The target was 3-oxoacyl-ACP reductase from Mycolicibacterium gadium.

Target sequence: MTVCVLGAAGGLAQHIAAEFDTSAIGLDDELPNECDGVIVVVGESPGPAPRPIKDMSESEWRDTAETAAFRVMRVFQRARVVTLARRGNIVVVAPSIGLVGGPELSHYVSGIEAIRALAKSAARQWAPEQISVNLIVVPLELVAGGVGELARHVGSAARKDADLADAVVRAVKFLLSGAGPGLTGSTLVVDGGAVMVP

Starting binder: GDDDEDDDSPASRKLIKRVVDLPKGMSPDGVISILRQLYQLGILSRNITIRVIERMEADGLLSPEEAEYVAREMREYFNS

The predicted pose of the binder on its target:
Amino acid sequence: MTVCVLGAAGGLAQHIAAEFDTSAIGLDDELPNECDGVIVVVGESPGPAPRPIKDMSESEWRDTAETAAFRVMRVFQRARVVTLARRGNIVVVAPSIGLVGGPELSHYVSGIEAIRALAKSAARQWAPEQISVNLIVVPLELVAGGVGELARHVGSAARKDADLADAVVRAVKFLLSGAGPGLTGSTLVVDGGAVMVP
Amino acid sequence: GDDDEDDDSPASRKLIKRVVDLPKGMSPDGVISILRQLYQLGILSRNITIRVIERMEADGLLSPEEAEYVAREMREYFNS
């Protein structure tokens, strides 16, 4: 199995890549000629930087929300080329805060949800070619370290320990193993049960 | 329906083994979260879900008390 992992070198992407005996590469880097799986971790760099909506400049919005979505669209173009012959799998790993939003994070979460929308569209478009596209969403602190004062906007996971990154790896492996024919366009929440709390 | 799927097939046994690994190390509530999602996605039937829980108990991933709790919560979920 040939797996390529895209994301930041020092974060969750690198943790996932290490479990496949490889290294994370940048979102703009060249992919191997053929892949069974392409894993894209988003939201790591640049991480969330709080900004009230009223203070958001055009360039700040463009350089965060729009650029994030555009870079992943370009990744998807390349990922289709390298996964087509193997009927491969594309997995996006993203912060779950995109599902609910966070104060002063409008630009950050907008980019993530645009990526999630893109992934759903690609999943439907590429299903006839037997290329799957699925998402795993995880707590923000797992993706963007050093979120200090933002941490109070993300609930604690109801898990027993700090190995949620390993749970993400297992979720990636589950999706890559062909866990069910026709599974595409889906989002799996890996947060140790935090979503079940009202 | 999904309650009548062949849960002794080679495909079902392979699925159970893969699903058991996924929530490994999570609390019982974390296990429930994963199983509910896989059920809603159509990956697991009701019967296969219960077999996953039984396999987790047999493998020592859930205590007997935890397996009973998870199974009860999933049965309530199926009927809600």
């Amino acid at each position: 199995m040939t797996v390529c992992v895209l994301g930041a070198a020092g974060g969750l992407a690198q943790h996932i890549a290490a479990e496949f005996d490889t290294s994370a590469i940048g979102l703009d880097d060249e992919l191997p000629n053929e892949c069974d799986g392409v894993i894209v971790v988003v939201g790591e760099s640049p991480g969330p930087a709080p900004r009230p909506i009223k203070d958001m400049s055009e360039s700040e919005w463009r350089d965060t929300a729009e650029t994030a979505a555009f870079r992943v669209m370009r990744v998807f173009q390349r990922a289709r080329v390298v996964t087509l012959a193997r009927r491969g799998n594309i997995v996006v790993v993203a912060p779950s805060i995109g599902l609910v939003g966070g104060p002063e994070l409008s630009h950050y979460v907008s980019g993530i949800e645009a990526i999630r929308a893109l992934a759903k569209s690609a999943a439907r478009q590429w299903a006839p070619e037997q290329i799957s596209v699925n998402l795993i969403v995880v707590p923000l602190e797992l993706v963007a370290g050093g979120v200090g004062e933002l941490a109070r906007h993300v609930g604690s996971a109801a898990r027993k320990d700090a190995d949620l990154a390993d749970a993400v790896v297992r979720a990636v492996k589950f999706l890559l193993s062909g866990a069910g024919p026709g599974l595409t366009g889906s989002t799996l929440v890996v947060d140790g049960g935090a979503v079940m709390v009202p | 329906g999904d309650d009548d799927e062949d849960d002794d097939s080679p495909a079902s046994r392979k699925l159970i083994k893969r699903v058991v690994d996924l929530p490994k190390g999570m609390s019982p509530d974390g296990v429930i979260s994963i199983l509910r999602q896989l059920y809603q996605l159509g990956i697991l039937s009701r019967n296969i879900t219960i077999r996953v829980i039984e396999r987790m108990e047999a493998d020592g991933l859930l205590s007997p008390e935890e397996a009973e709790y998870v199974a009860r919560e999933m049965r309530e979920y199926f009927n809600s």

Every structure and binding outcome described here was predicted by computer rather than measured.

## Round 1: Positions 18, 22 and 27

Swapping R18→K, L22→F and S27→E in the binder left computed binding about the same. K18 kept a hydrogen bond to the backbone of target S177 but lost the one to G178. F22 reached target L188 and V190, while binder Q37 lost touch with L188, and E27 made no lasting contact. Gains and losses may have cancelled. The starting design remained the template, the best design so far and the basis for new swaps.

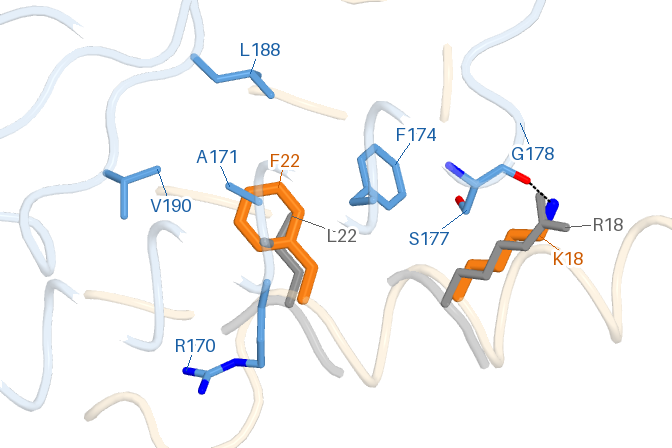
L22→F and R18→K near target R170, F174, S177 and L188, with old side chains gray, new ones orange and target residues blue. Dashes in these pictures mark polar contacts in a single prediction; the text counts only contacts that most of the models share.

## Round 2: Positions 22, 33 and 43

Together, L22→M, S33→L and I43→M were predicted to diminish binding greatly, and the binder could no longer be placed reliably. L22 and I43 had both rested against target F174, and S33 against target M196. Flexible methionines may have fitted worse than the branched side chains they replaced, but no single swap could be blamed.

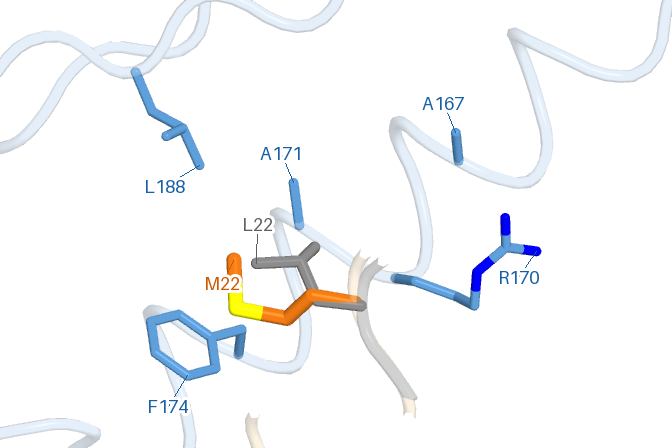
L22→M laid onto the template's pose, near target R170, A171 and F174.

## Round 3: Positions 23 and 48

With P23→L and I48→L, computed binding went up. Neither leucine touched the target steadily, and P23 had only grazed target R170, but binder I34 now met target L188. The effect was probably indirect, perhaps through the way the helices settled. Both swaps entered the template.

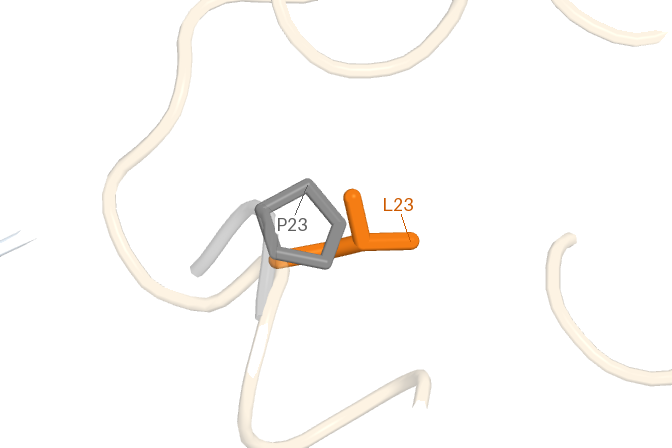
P23→L, with no target residue close enough to be drawn.

## Round 4: Positions 24 and 36

The pair K24→E and R36→W was expected to neither help nor hurt. Loop residue 24 traded its backbone hydrogen bond to target R170 for a salt bridge. W36 only brushed target V197, as R36 had brushed M196, and binder Y77 gained contact with that methionine. The new contacts brought no net advantage, so the template stayed.

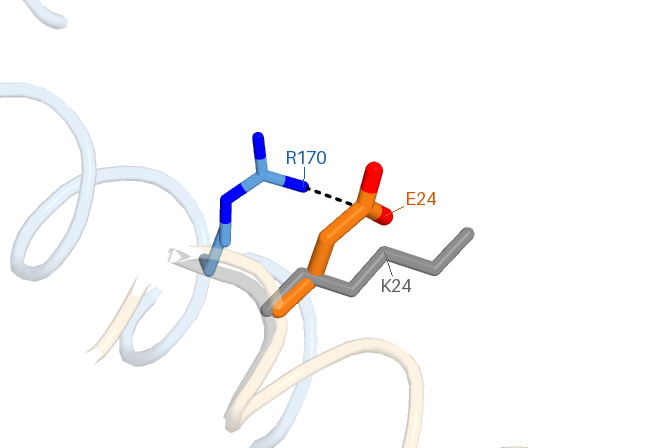
K24→E beside target R170.

## Round 5: Positions 33 and 36

Computed binding went down with S33→E and R36→M in helix 2. S33 had rested against target M196, whereas E33 put a negative charge near target D191, making repulsion a likely cause. M36 made no steady contact, and binder I34 parted from target L188. Neither swap was kept.

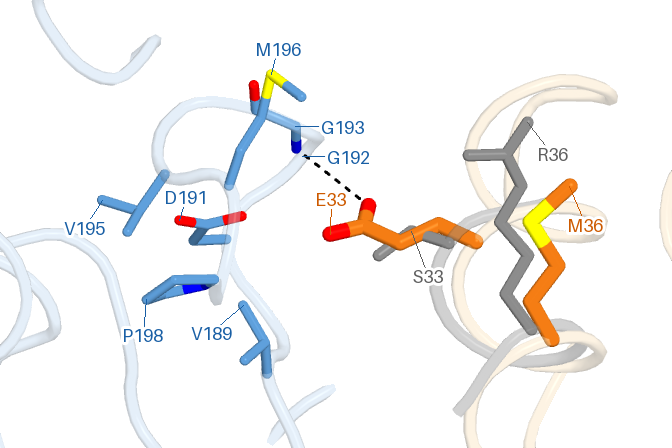
S33→E and R36→M near target D191, G193 and M196.

## Round 6: Positions 21 and 22

D21→S with L22→K was expected to hurt badly, leaving no dependable binding position. D21 had hardly reached the target, but L22 had lain against target R170, A171 and F174. A positive charge in that largely hydrophobic spot, beside an arginine, was the likelier problem.

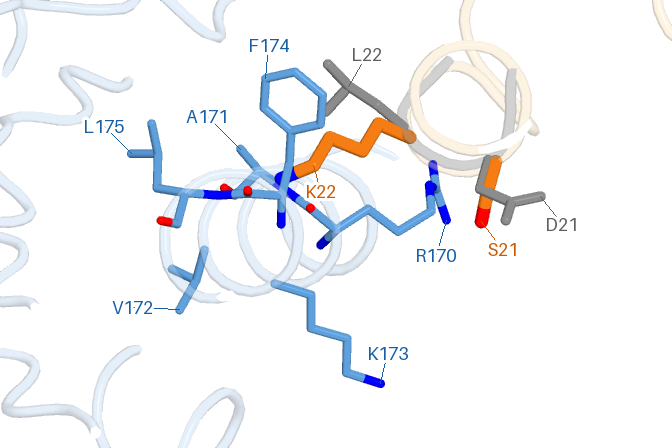
L22→K and D21→S laid onto the template's pose, near target R170, A171 and F174.

## Round 7: Positions 24 and 77

Pairing K24→E with Y77→F made little difference to computed binding. This time E24 kept the backbone hydrogen bond to target R170 and formed no salt bridge, suggesting that the earlier bridge was fragile. Neither aromatic residue at 77 held a steady contact, and binder R18 lost its bond to the backbone of target S177. The template was unchanged.

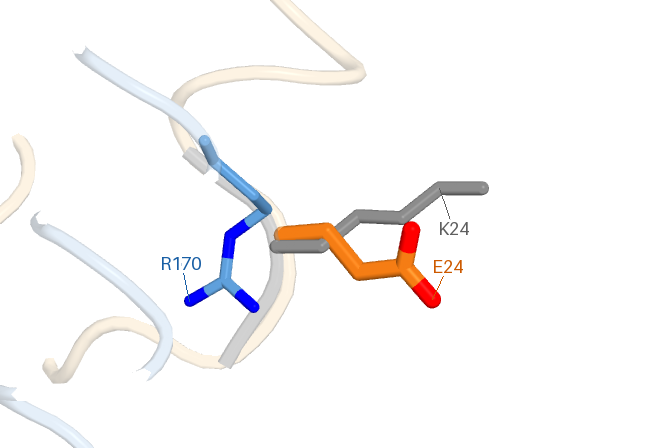
K24→E next to target R170.

## Round 8: Positions 18, 29 and 41

After R18→K, D29→N and L41→A, computed binding stayed roughly level. K18 still bonded to the backbone of target S177, N29 met target M196, and binder Y77 reached target P198. The small A41, however, gave up leucine's contacts with target L183 and S186, possibly offsetting those gains. The swaps were set aside.

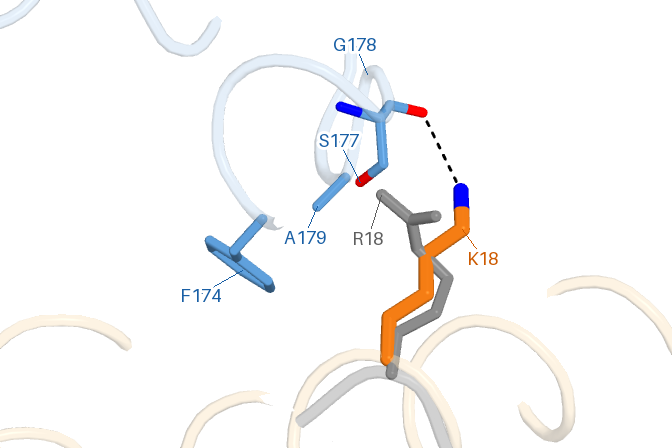
R18→K near target F174, S177 and A179.

## Round 9: Positions 18 and 36

R18→H and R36→V were predicted to neither boost nor diminish binding. H18 lay against target F174, S177 and A179 without arginine's hydrogen bonds, while V36 touched target V197. Those bonds therefore seemed dispensable, or replaceable by packing. The template stood.

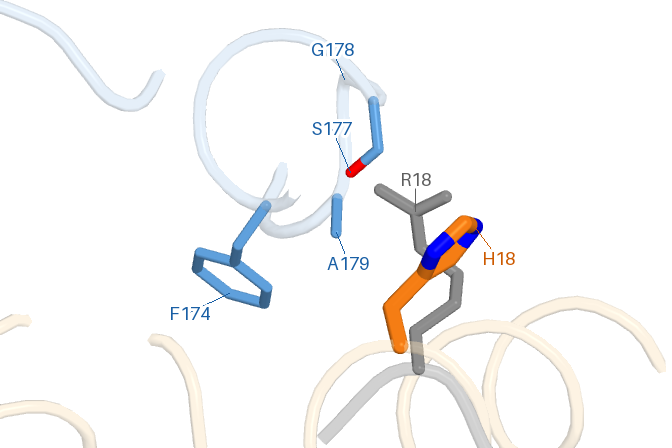
R18→H near target F174, S177 and A179.

## Round 10: Positions 38 and 41

With L38→N and L41→E, computed binding went down steeply, and no trustworthy complex emerged. These helix 2 leucines had covered target F174, L183 and S186. Polar or charged replacements are costly to bury, which probably made them a poor match for this mostly nonpolar patch.

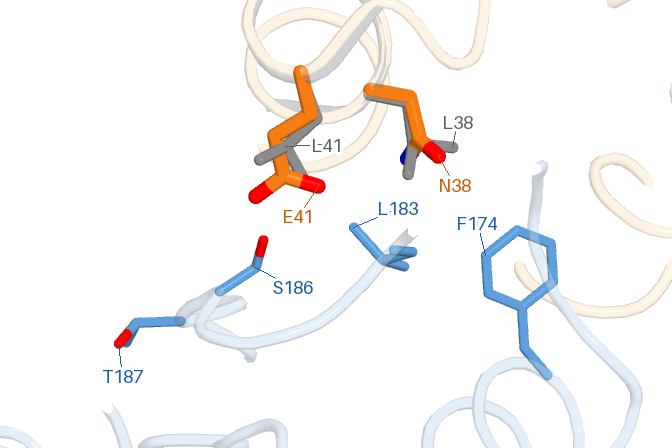
L41→E and L38→N laid onto the template's pose, near target F174, L183 and S186.

## Round 11: Positions 18 and 22

Combining R18→A and L22→G was predicted to diminish binding severely, and the binder's placement became uncertain. Both original side chains had leaned on target F174, and R18 had also hydrogen-bonded to target S177. Trimming them presumably removed too much packing, and glycine may also have loosened helix 1.

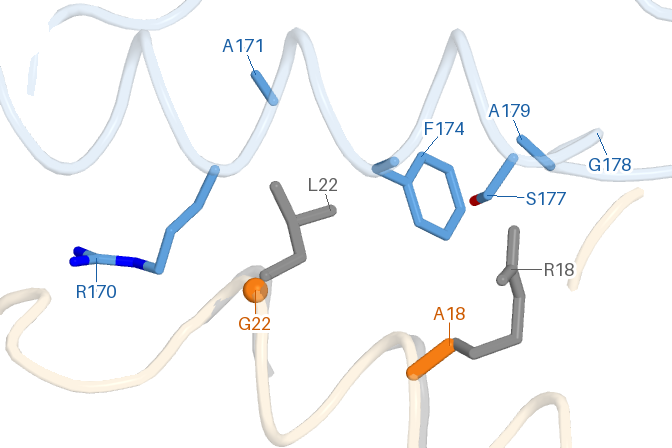
R18→A and L22→G laid onto the template's pose, near target R170, F174 and S177.

## Round 12: Positions 22 and 33

Two tyrosines, L22→Y and S33→Y, sent computed binding far down. Y22 still touched target R170, A171 and F174 but lost the backbone hydrogen bond to R170. Y33 left target M196 to touch G193 and hydrogen-bond with D191. The binder shifted, losing contacts made by its R18, I34 and L41. Added bulk at either site may have displaced it.

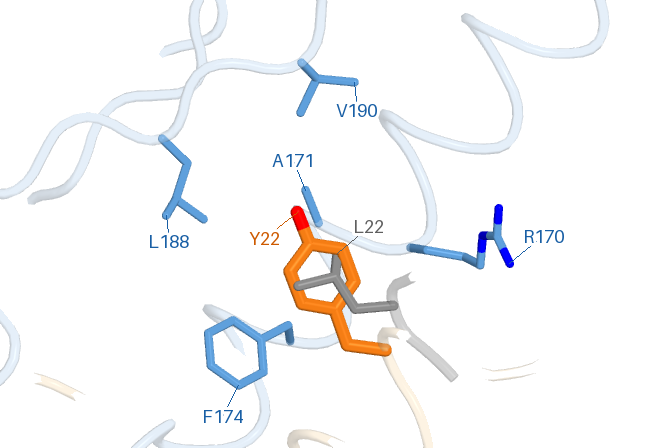
L22→Y near target R170, F174, L188 and V190.

## Round 13: Positions 18 and 37

The swaps R18→K and Q37→M were expected to hurt greatly, with no reliable arrangement on the target. Q37 had nestled against target L188 and V189 and hydrogen-bonded to the V189 backbone, a bond methionine's side chain cannot reproduce. Since K18 was tolerated in rounds 1 and 8, suspicion fell on Q37→M. The round 3 design remained the template.

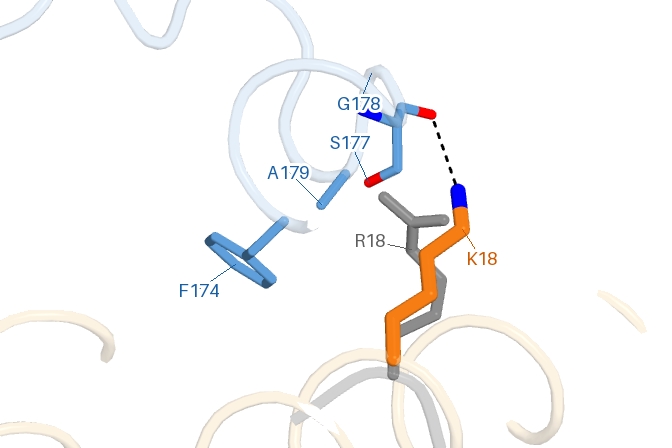
R18→K near target F174, S177 and G178.

## Round 14: Positions 18, 24 and 29

Taken together, R18→N, K24→R and D29→N were predicted to boost binding. N18 stayed against target F174 and bonded to the backbone of G178 instead of S177. R24 preserved the backbone bond to target R170. Where D29 had only skimmed target G192 and G193, neutral N29 settled against M196, although binder L41 lost touch with target L183. Removing a negative charge near the target's D191 loop may have helped, but no swap was tested alone. All three joined the template.

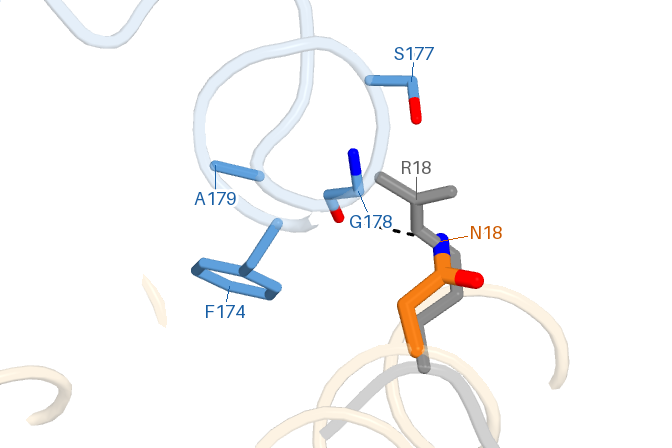
R18→N near target F174, S177 and G178.

## Round 15: Positions 7 and 22

D7→L with L22→F was expected to help. Loop residue 7 had no lasting target contact before or after. F22 retained leucine's interactions with target R170, A171 and F174 and extended to L188, which binder I34 released. The ring plausibly filled this hydrophobic site better, yet it had brought no net gain alongside other swaps in round 1, so context or D7→L may have mattered. Both swaps were kept.

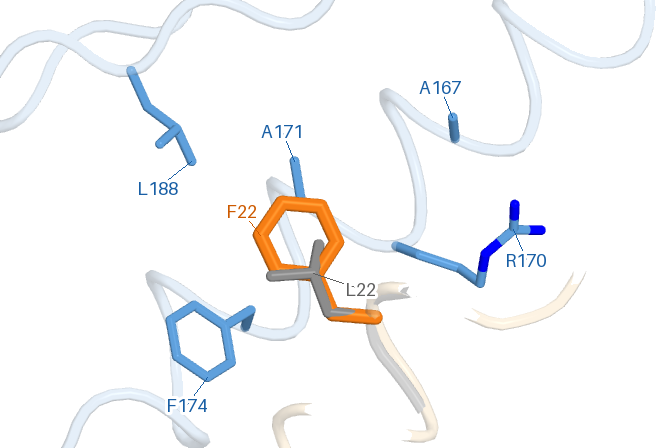
L22→F near target R170, A171, F174 and L188.

## The resulting design

The round 15 design was the best overall, with computed binding far above the start and a confidently predicted interface. It carried D7→L, R18→N, L22→F, P23→L, K24→R, D29→N and I48→L.

Final sequence: GDDDEDLDSPASRKLIKNVVDFLRGMSPNGVISILRQLYQLGILSRNLTIRVIERMEADGLLSPEEAEYVAREMREYFNS

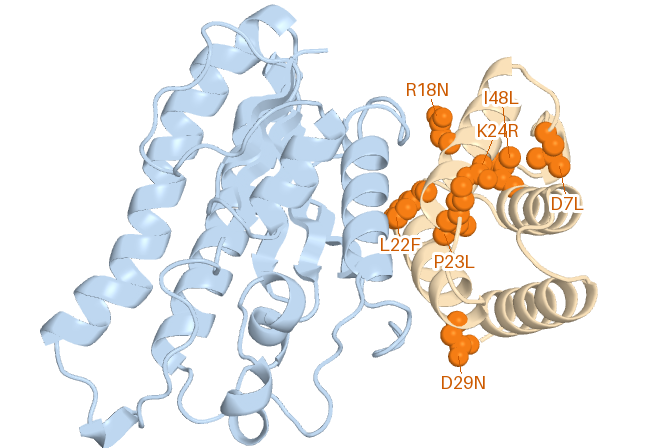
The whole final complex, with the target pale blue, the binder pale orange and side chains that differ from the start as orange spheres.

## What this target wanted

The predictions favored a hydrophobic cluster around target F174, supplied by binder V19, F22, L38 and I43, with L41 alongside at target S186. Position 22 suited leucine or phenylalanine. Hydrogen bonds framed this cluster: binder Q37 to the backbone of target V189, and the backbone of binder residues 22 and 24 to target R170. Glutamine at 37 appeared worth preserving, whereas 18 accepted several polar side chains and 24 either charge. Near target M196, the favored designs had a small serine at 33 and neutral asparagine at 29.

The predictions argued against polar or charged replacements for both binder L38 and L41, lysine or glycine at 22, and acidic or bulky residues at 33. Variants with methionine at 22, 37 or 43, or tyrosine at 22, also fared poorly. Because every round combined swaps, these preferences for individual positions remained inferences.